The target is a nucleic acid-binding protein from Enterococcus.

Target sequence: MKWSLQELSKYRGTPLEFDETLDVAELLRQKDSMIQNADPVRVVGFIAPSEDSYILHYKLETVLDIPSTRSLELVRYPLSFSVDELFMTPEQFQKRSDEVEAHDVLLIETQTIDLDESVADNIVLSIPLQILTEEEQEGKELPSGQGWTVLSQEQYQEEMEQEQETKVDPRLAKLSDLFKEDNE

Starting binder: GSPPILYLKIENPKGEIEYVNLQEADKHKDFEELEKLIEEKMKKANEAQYYFLKRLLEVAKILRRRRRR

In silico complex, binder last:
Amino acid sequence: MKWSLQELSKYRGTPLEFDETLDVAELLRQKDSMIQNADPVRVVGFIAPSEDSYILHYKLETVLDIPSTRSLELVRYPLSFSVDELFMTPEQFQKRSDEVEAHDVLLIETQTIDLDESVADNIVLSIPLQILTEEEQEGKELPSGQGWTVLSQEQYQEEMEQEQETKVDPRLAKLSDLFKEDNE
Amino acid sequence: GSPPILYLKIENPKGEIEYVNLQEADKHKDFEELEKLIEEKMKKANEAQYYFLKRLLEVAKILRRRRRR
């Protein structure tokens, strides 16, 4: 489902409301090869054109068929969330208010706003990095491999603390070890 | 919070360590470098590792495309 900017020009001052069911399973598989299938996506929201921008707001609901990140066993993964997106033409972007950060803006390069594309992108971005079956949920190593690992926030904080300690003068580090040995 | 805060710890070819906050990945400054690092690690990955890295790569590509200009 797409809108041309010409079509949207009629809704300046009155948002274009929609309640649609989108079939985006093929588009999702193109964006994330792990996605095996998706139920039709219900999207309810509006697009509000203005002189300065286009505001797209909607809530989506669907269920994905996606492999567990641990065993590759297929999981039915339900999704429900809201999306807020700010679109601008290159001209609108060039004239934008100083209060609008560049990274908060989606550029309209094709004279269209594509709802299917927005929905598919946001679904892929919303998928948690770890997806587990019910049996797998009770404790689990995070993914890792050669030259990379995923850390919890706690593990990250522990590594940051250790890095600070190793950057301390080696003479101070030796004193710390001596105190630990004296306690034992 | 629904999703836990996770970090990717990844080593570049020079042996330097980079940490990426995966909850704030849209604020990452060099997606092109990150994508290349992820692609490099995929070459040495087993099946489960490969698919995990592939998903990170697709997320990075989406964020890079959406972040311009």

Every structure and every effect on binding described here is computed rather than measured.

The binder's loop residue R69 rests against the target's L107. Does R69->I weaken or strengthen predicted binding? Neither; it holds about steady. Isoleucine meets the target's F93, A102 and V105 instead, apparently an even trade, and the starting binder remains the working design.

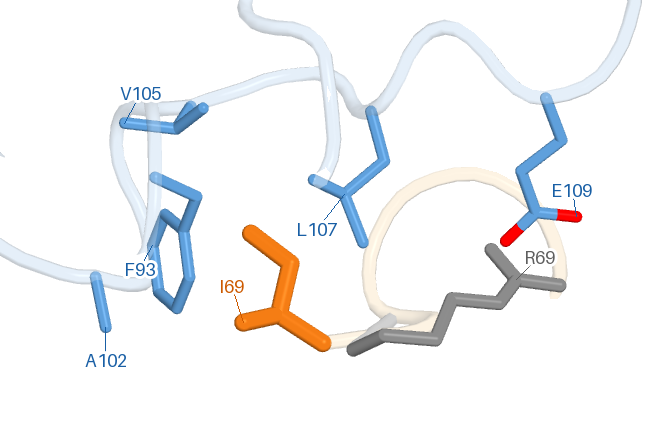
R69->I near the target's F93, A102, V105 and L107, with the old side chain gray, the new one orange and target residues blue. These views use one predicted model apiece and draw its polar contacts as dashes; the text counts only contacts that most of the models share.

On the binder's first strand, Y7 pairs backbones with the target's L151 and lies against Q153 and Y156; on its second helix, A48 grazes the target's T69 and R70. Can Y7->W/A48->I out-bind the working design? In the prediction, yes. Tryptophan keeps those contacts and adds a hydrogen bond to Q153, while isoleucine settles against the target's R70 and L72. Either larger side chain could be responsible, and both carry forward.

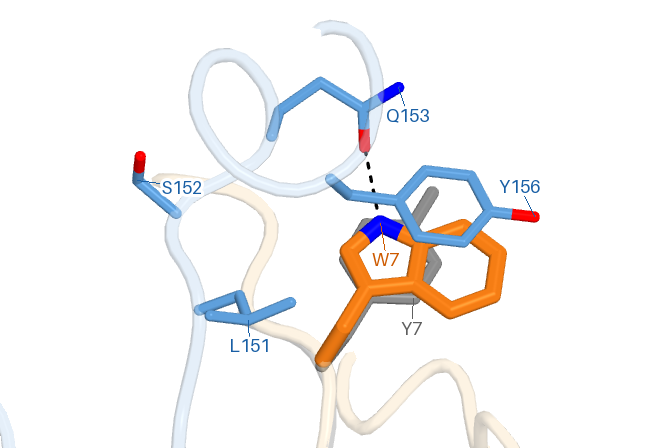
Y7->W beside the target's L151, Q153 and Y156.

The binder's strand residue L8 touches the target's W148, and its helical I62 covers the target's D121, V124 and L125. After L8->F/I62->A, is the binder expected to attach better? No, less well. Phenylalanine still meets W148, but alanine reaches only L125. Lost hydrophobic coverage is a plausible cause, though the edits cannot be separated.

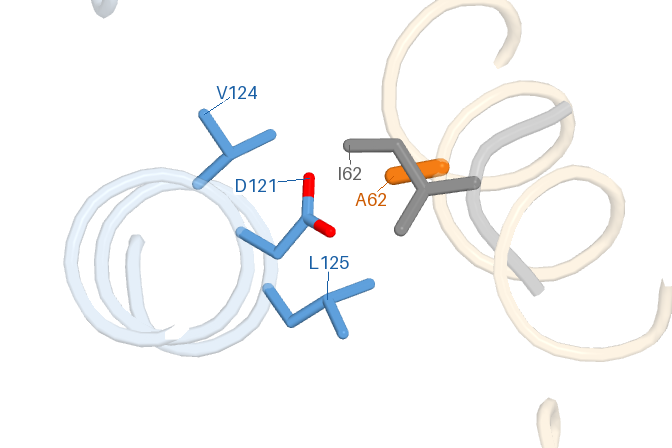
I62->A facing the target's D121, V124 and L125.

Along the binder's second helix, E58 sits against the target's like-charged D32, and R66 forms salt bridges with the target's E85 and D121. Does E58->R/R66->K do anything to predicted binding? Yes, it weakens it. The new arginine lies against the target's K31, also positive, and lysine keeps the bridge to E85 but not D121. Either change might account for the loss.

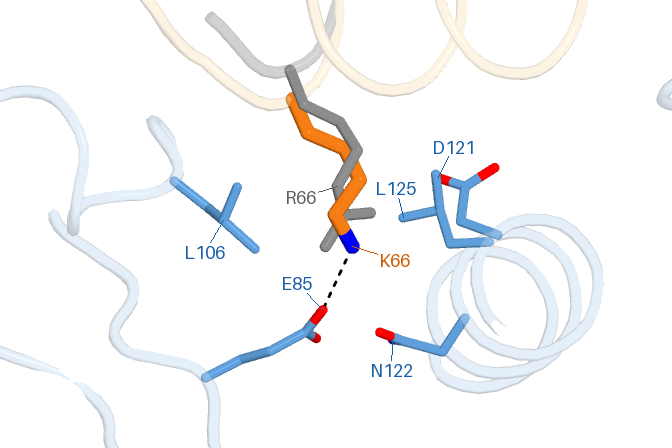
R66->K among the target's E85, L106 and D121.

On the same binder helix, V59 only brushes the target's V124 and L125. Does V59->Q weaken or strengthen modelled binding? It strengthens it. Glutamine hydrogen-bonds to the backbone of the target's V124 and I127. Even among hydrophobic residues the backbone offers polar partners, and the longer amide side chain probably gains by reaching them. Q59 joins the working design.

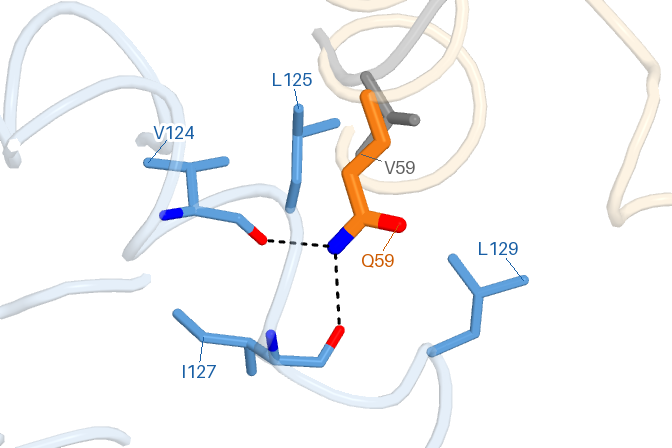
V59->Q beside the target's V124, L125 and I127.

The binder's E58, still close to the target's D32, now hydrogen-bonds to the backbone of the target's S33. Can E58->N come out ahead? No, the prediction is a tie. Asparagine hardly reaches the target, so relief from charge repulsion may be cancelled by the lost hydrogen bond. E58 stays.

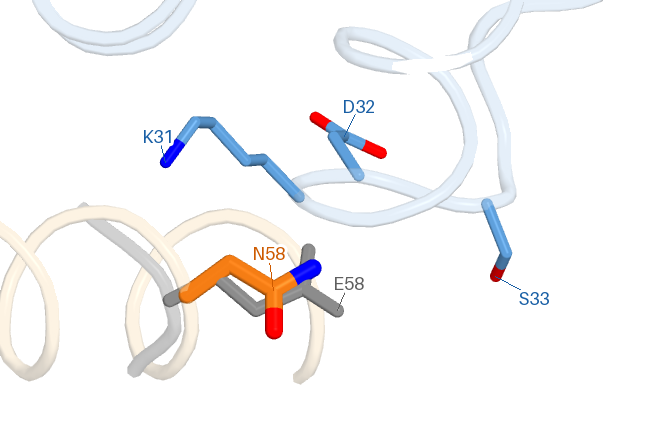
E58->N near the target's K31, D32 and S33.

The binder's helical Q49 hydrogen-bonds to the backbone of the target's S144 and leans on W148, while its Q59 holds the backbone of V124 and I127. After Q49->L/Q59->I, does the binder attach better? No, it is predicted to attach far less well. Leucine finds no stable contact, and isoleucine only skims the target's V124 and L125. Neither side chain can hydrogen-bond, which likely explains the joint loss.

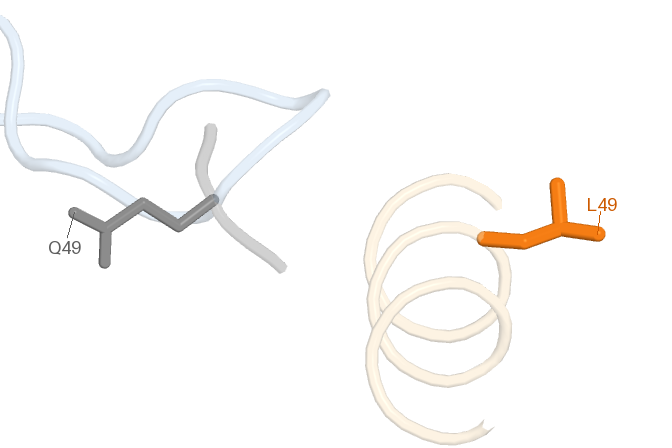
Q49->L, with the old binder laid onto the new pose and no target residue close enough to draw.

The binder's I48 contacts the target's R70 and L72; its helical R55 touches I127, forms a salt bridge with D32 and hydrogen-bonds to the P128 backbone. Does I48->F/R55->Y do anything to computed binding? Yes, it weakens it greatly. Phenylalanine meets the target's T69 and R70 but leaves L72. Tyrosine touches the target's M34, I127 and L129 and bonds to the I127 backbone, but gives up the salt bridge. Lost charge pairing or poorly fitting rings could be the cause.

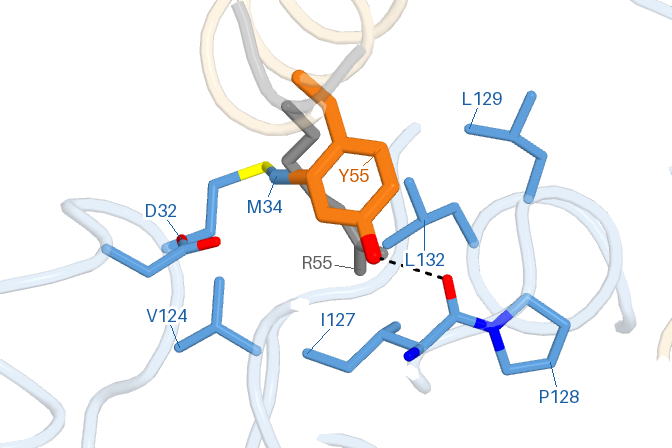
R55->Y among the target's D32, M34, I127, P128 and L129.

The binder's strand residue E11 pairs backbones with the target's G147. Does E11->K weaken or strengthen predicted binding? Neither. Lysine makes the same pairing, which suggests that the backbone matters more here than the charge. E11 is kept.

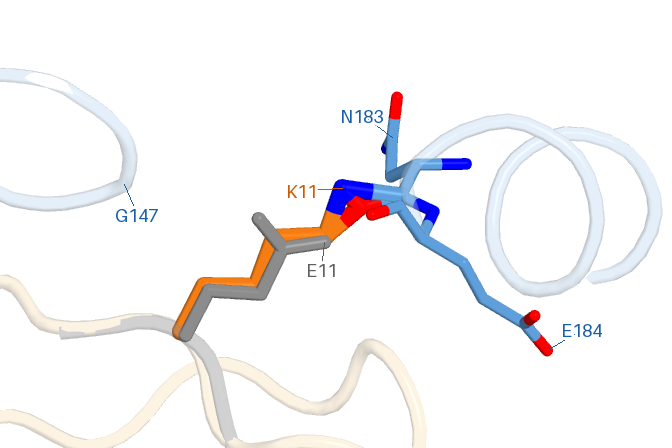
E11->K beside the target's G147.

Just before that strand, the binder's I5 touches the target's Q153 and shares a backbone hydrogen bond with it. Can I5->V outdo the working design? No, they tie in the model. Valine preserves both interactions, so isoleucine's extra carbon seems dispensable, although I5 stays.

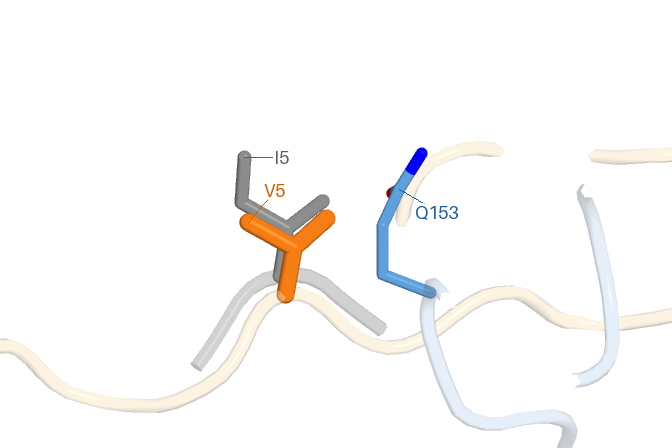
I5->V against the target's Q153.

The binder's W7 lies along the target's Q153 and Y156, hydrogen-bonding to Q153, and its Q49 bonds to the target's S144 backbone. After W7->F/Q49->E, is attachment expected to improve? No, it is far poorer. Phenylalanine keeps the strand pairing and packing but loses the bond to Q153. Glutamate touches the target's G145 and W148 without bonding to S144. Both edits remove a hydrogen-bond donor, and either could contribute.

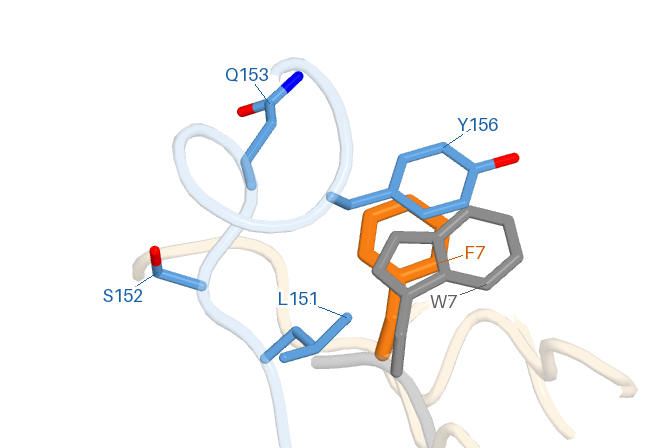
W7->F beside the target's L151, Q153 and Y156.

The binder's strand residue K9 pairs backbones with the target's T149, touches L151 and forms a salt bridge with E159. Does K9->L do anything to predicted binding? Not really. Leucine keeps the pairing and the L151 contact and reaches the target's L175, perhaps offsetting the lost bridge with hydrophobic contact. K9 remains.

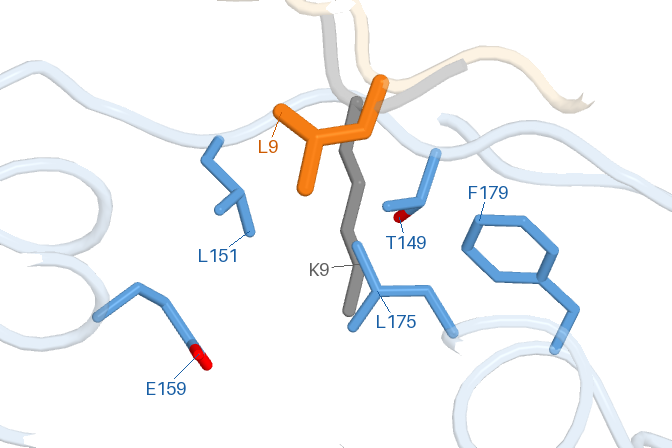
K9->L among the target's T149, L151, E159 and L175.

On the binder's second strand, Y19 covers the target's L151, Y156 and M160 and hydrogen-bonds to E159. Does Y19->M weaken or strengthen modelled binding? It stays about level. Methionine covers the same patch without the hydrogen bond, so nonpolar contact appears to be the main job here. Y19 is retained.

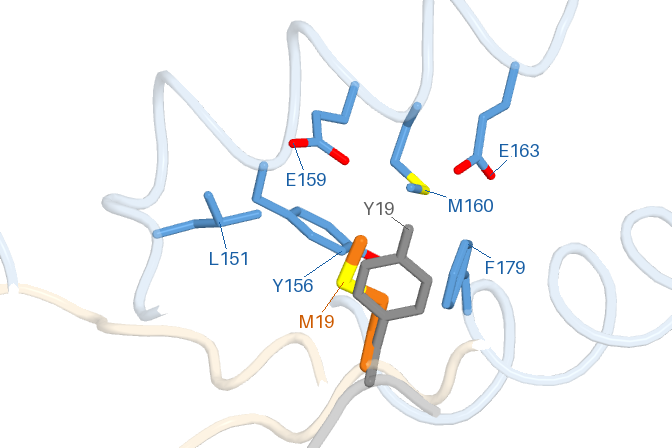
Y19->M against the target's L151, Y156, E159 and M160.

The binder's loop residue L22 touches the target's L129. Can L22->I bind more tightly? No, a tie is predicted. Isoleucine adds the target's V150, but the binder's R55 and L56 lose some contacts, possibly cancelling the gain. L22 stays.

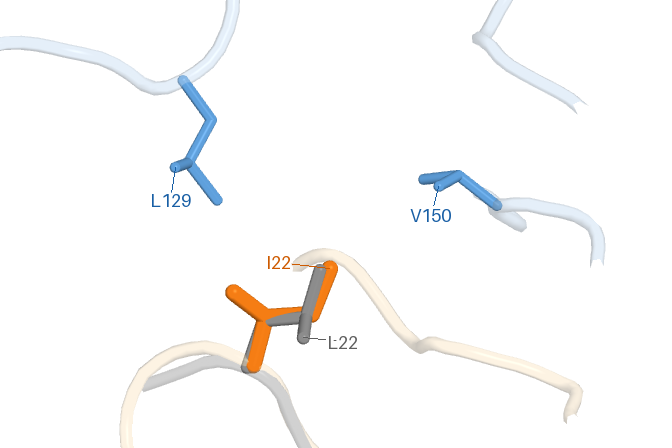
L22->I near the target's L129 and V150.

The binder's I48 rests on the target's R70 and L72, and its R66 bridges to the target's E85 and D121. After I48->V/R66->M, does the binder attach better? No, less well by prediction. Valine keeps the same partners, while methionine touches the target's D121 and L125 but forms no salt bridge. The missing charge is the likelier cause, though neither edit is tested alone.

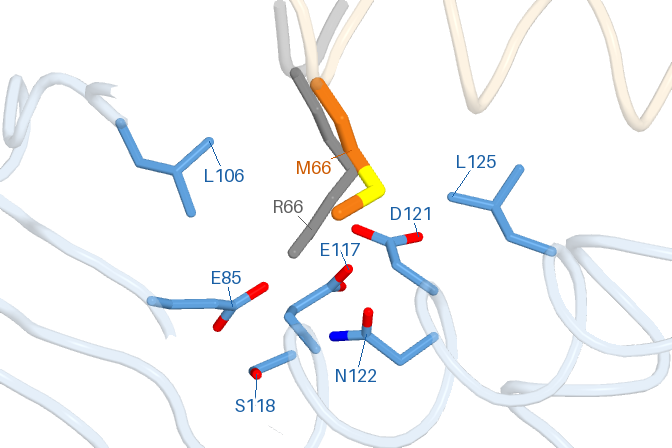
R66->M among the target's E85, D121 and L125.

The binder's Q49 sits against the target's W148 and bonds to the S144 backbone. Does Q49->E by itself do anything to predicted binding? Yes, it weakens it. Glutamate keeps only W148, probably because a carboxylate cannot donate a hydrogen bond to a backbone carbonyl as an amide can. The larger drop with W7->F/Q49->E suggests that W7 matters too.

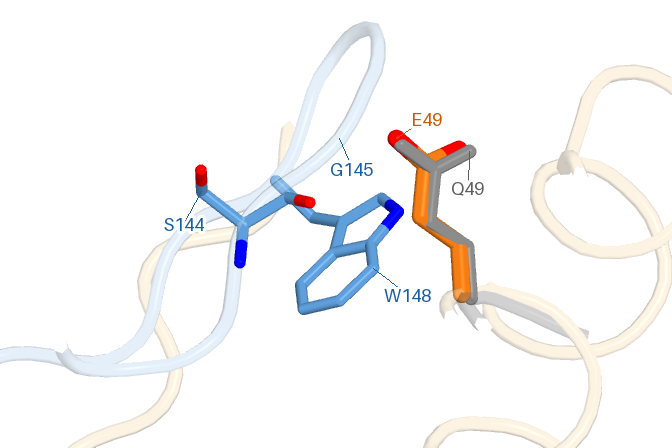
Q49->E beside the target's S144, G145 and W148.

On the binder's second helix, L56 presses against the target's L129. Does L56->A weaken or strengthen computed binding? It strengthens it. Alanine hardly meets L129, but the binder's R55 and Q59 now both contact it, and R55 gains a hydrogen bond to its backbone while leaving the target's I127. The smaller side chain seems to make room for its neighbours, and A56 is adopted.

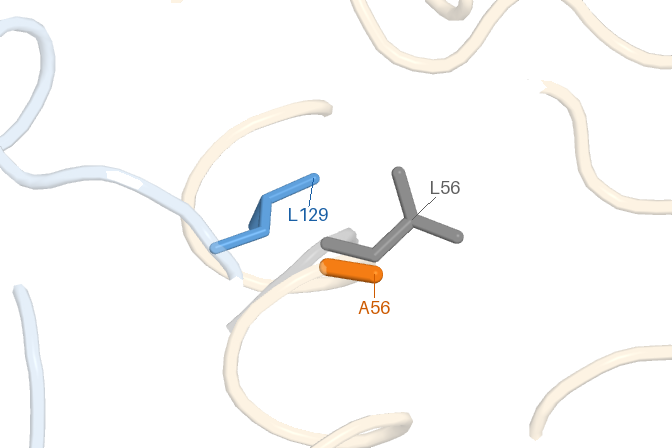
L56->A facing the target's L129.

The best design overall carries Y7->W/A48->I/L56->A/V59->Q and is predicted to bind far better than the starting binder, with a confidently modelled interface.

Final binder: GSPPILWLKIENPKGEIEYVNLQEADKHKDFEELEKLIEEKMKKANEIQYYFLKRALEQAKILRRRRRR

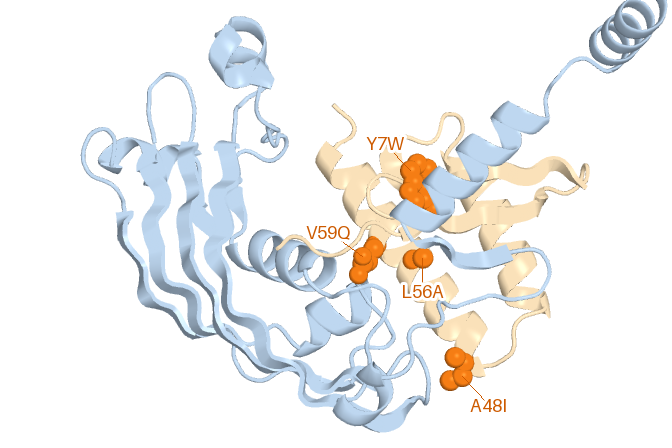
The final complex, with the target pale blue, the binder pale orange and the side chains that differ from the start as orange spheres.

So what does this target want? The predictions favor a binder whose positions 5, 7, 9 and 11 pair backbones with the target between G147 and Q153, with hydrophobic residues at binder positions 8, 10 and 53 against the target's W148. Tryptophan at 7 and isoleucine at 48 are favored as a pair. Binder positions 5, 9, 11, 19, 22, 58 and 69 each tolerate the single substitution tried.

Along the binder's second helix, the predictions favor glutamines at 49 and 59 to hydrogen-bond with the target's backbone, and a small residue at 56 to leave room around the target's L129. On the less certain evidence of paired edits, they also favor a sizeable hydrophobic residue at 62 and arginines at 55 and 66, facing the target's acidic D32, E85 and D121. They argue against an acid at 49, against making both glutamines hydrophobic, and against placing aromatic rings at 48 and 55 together.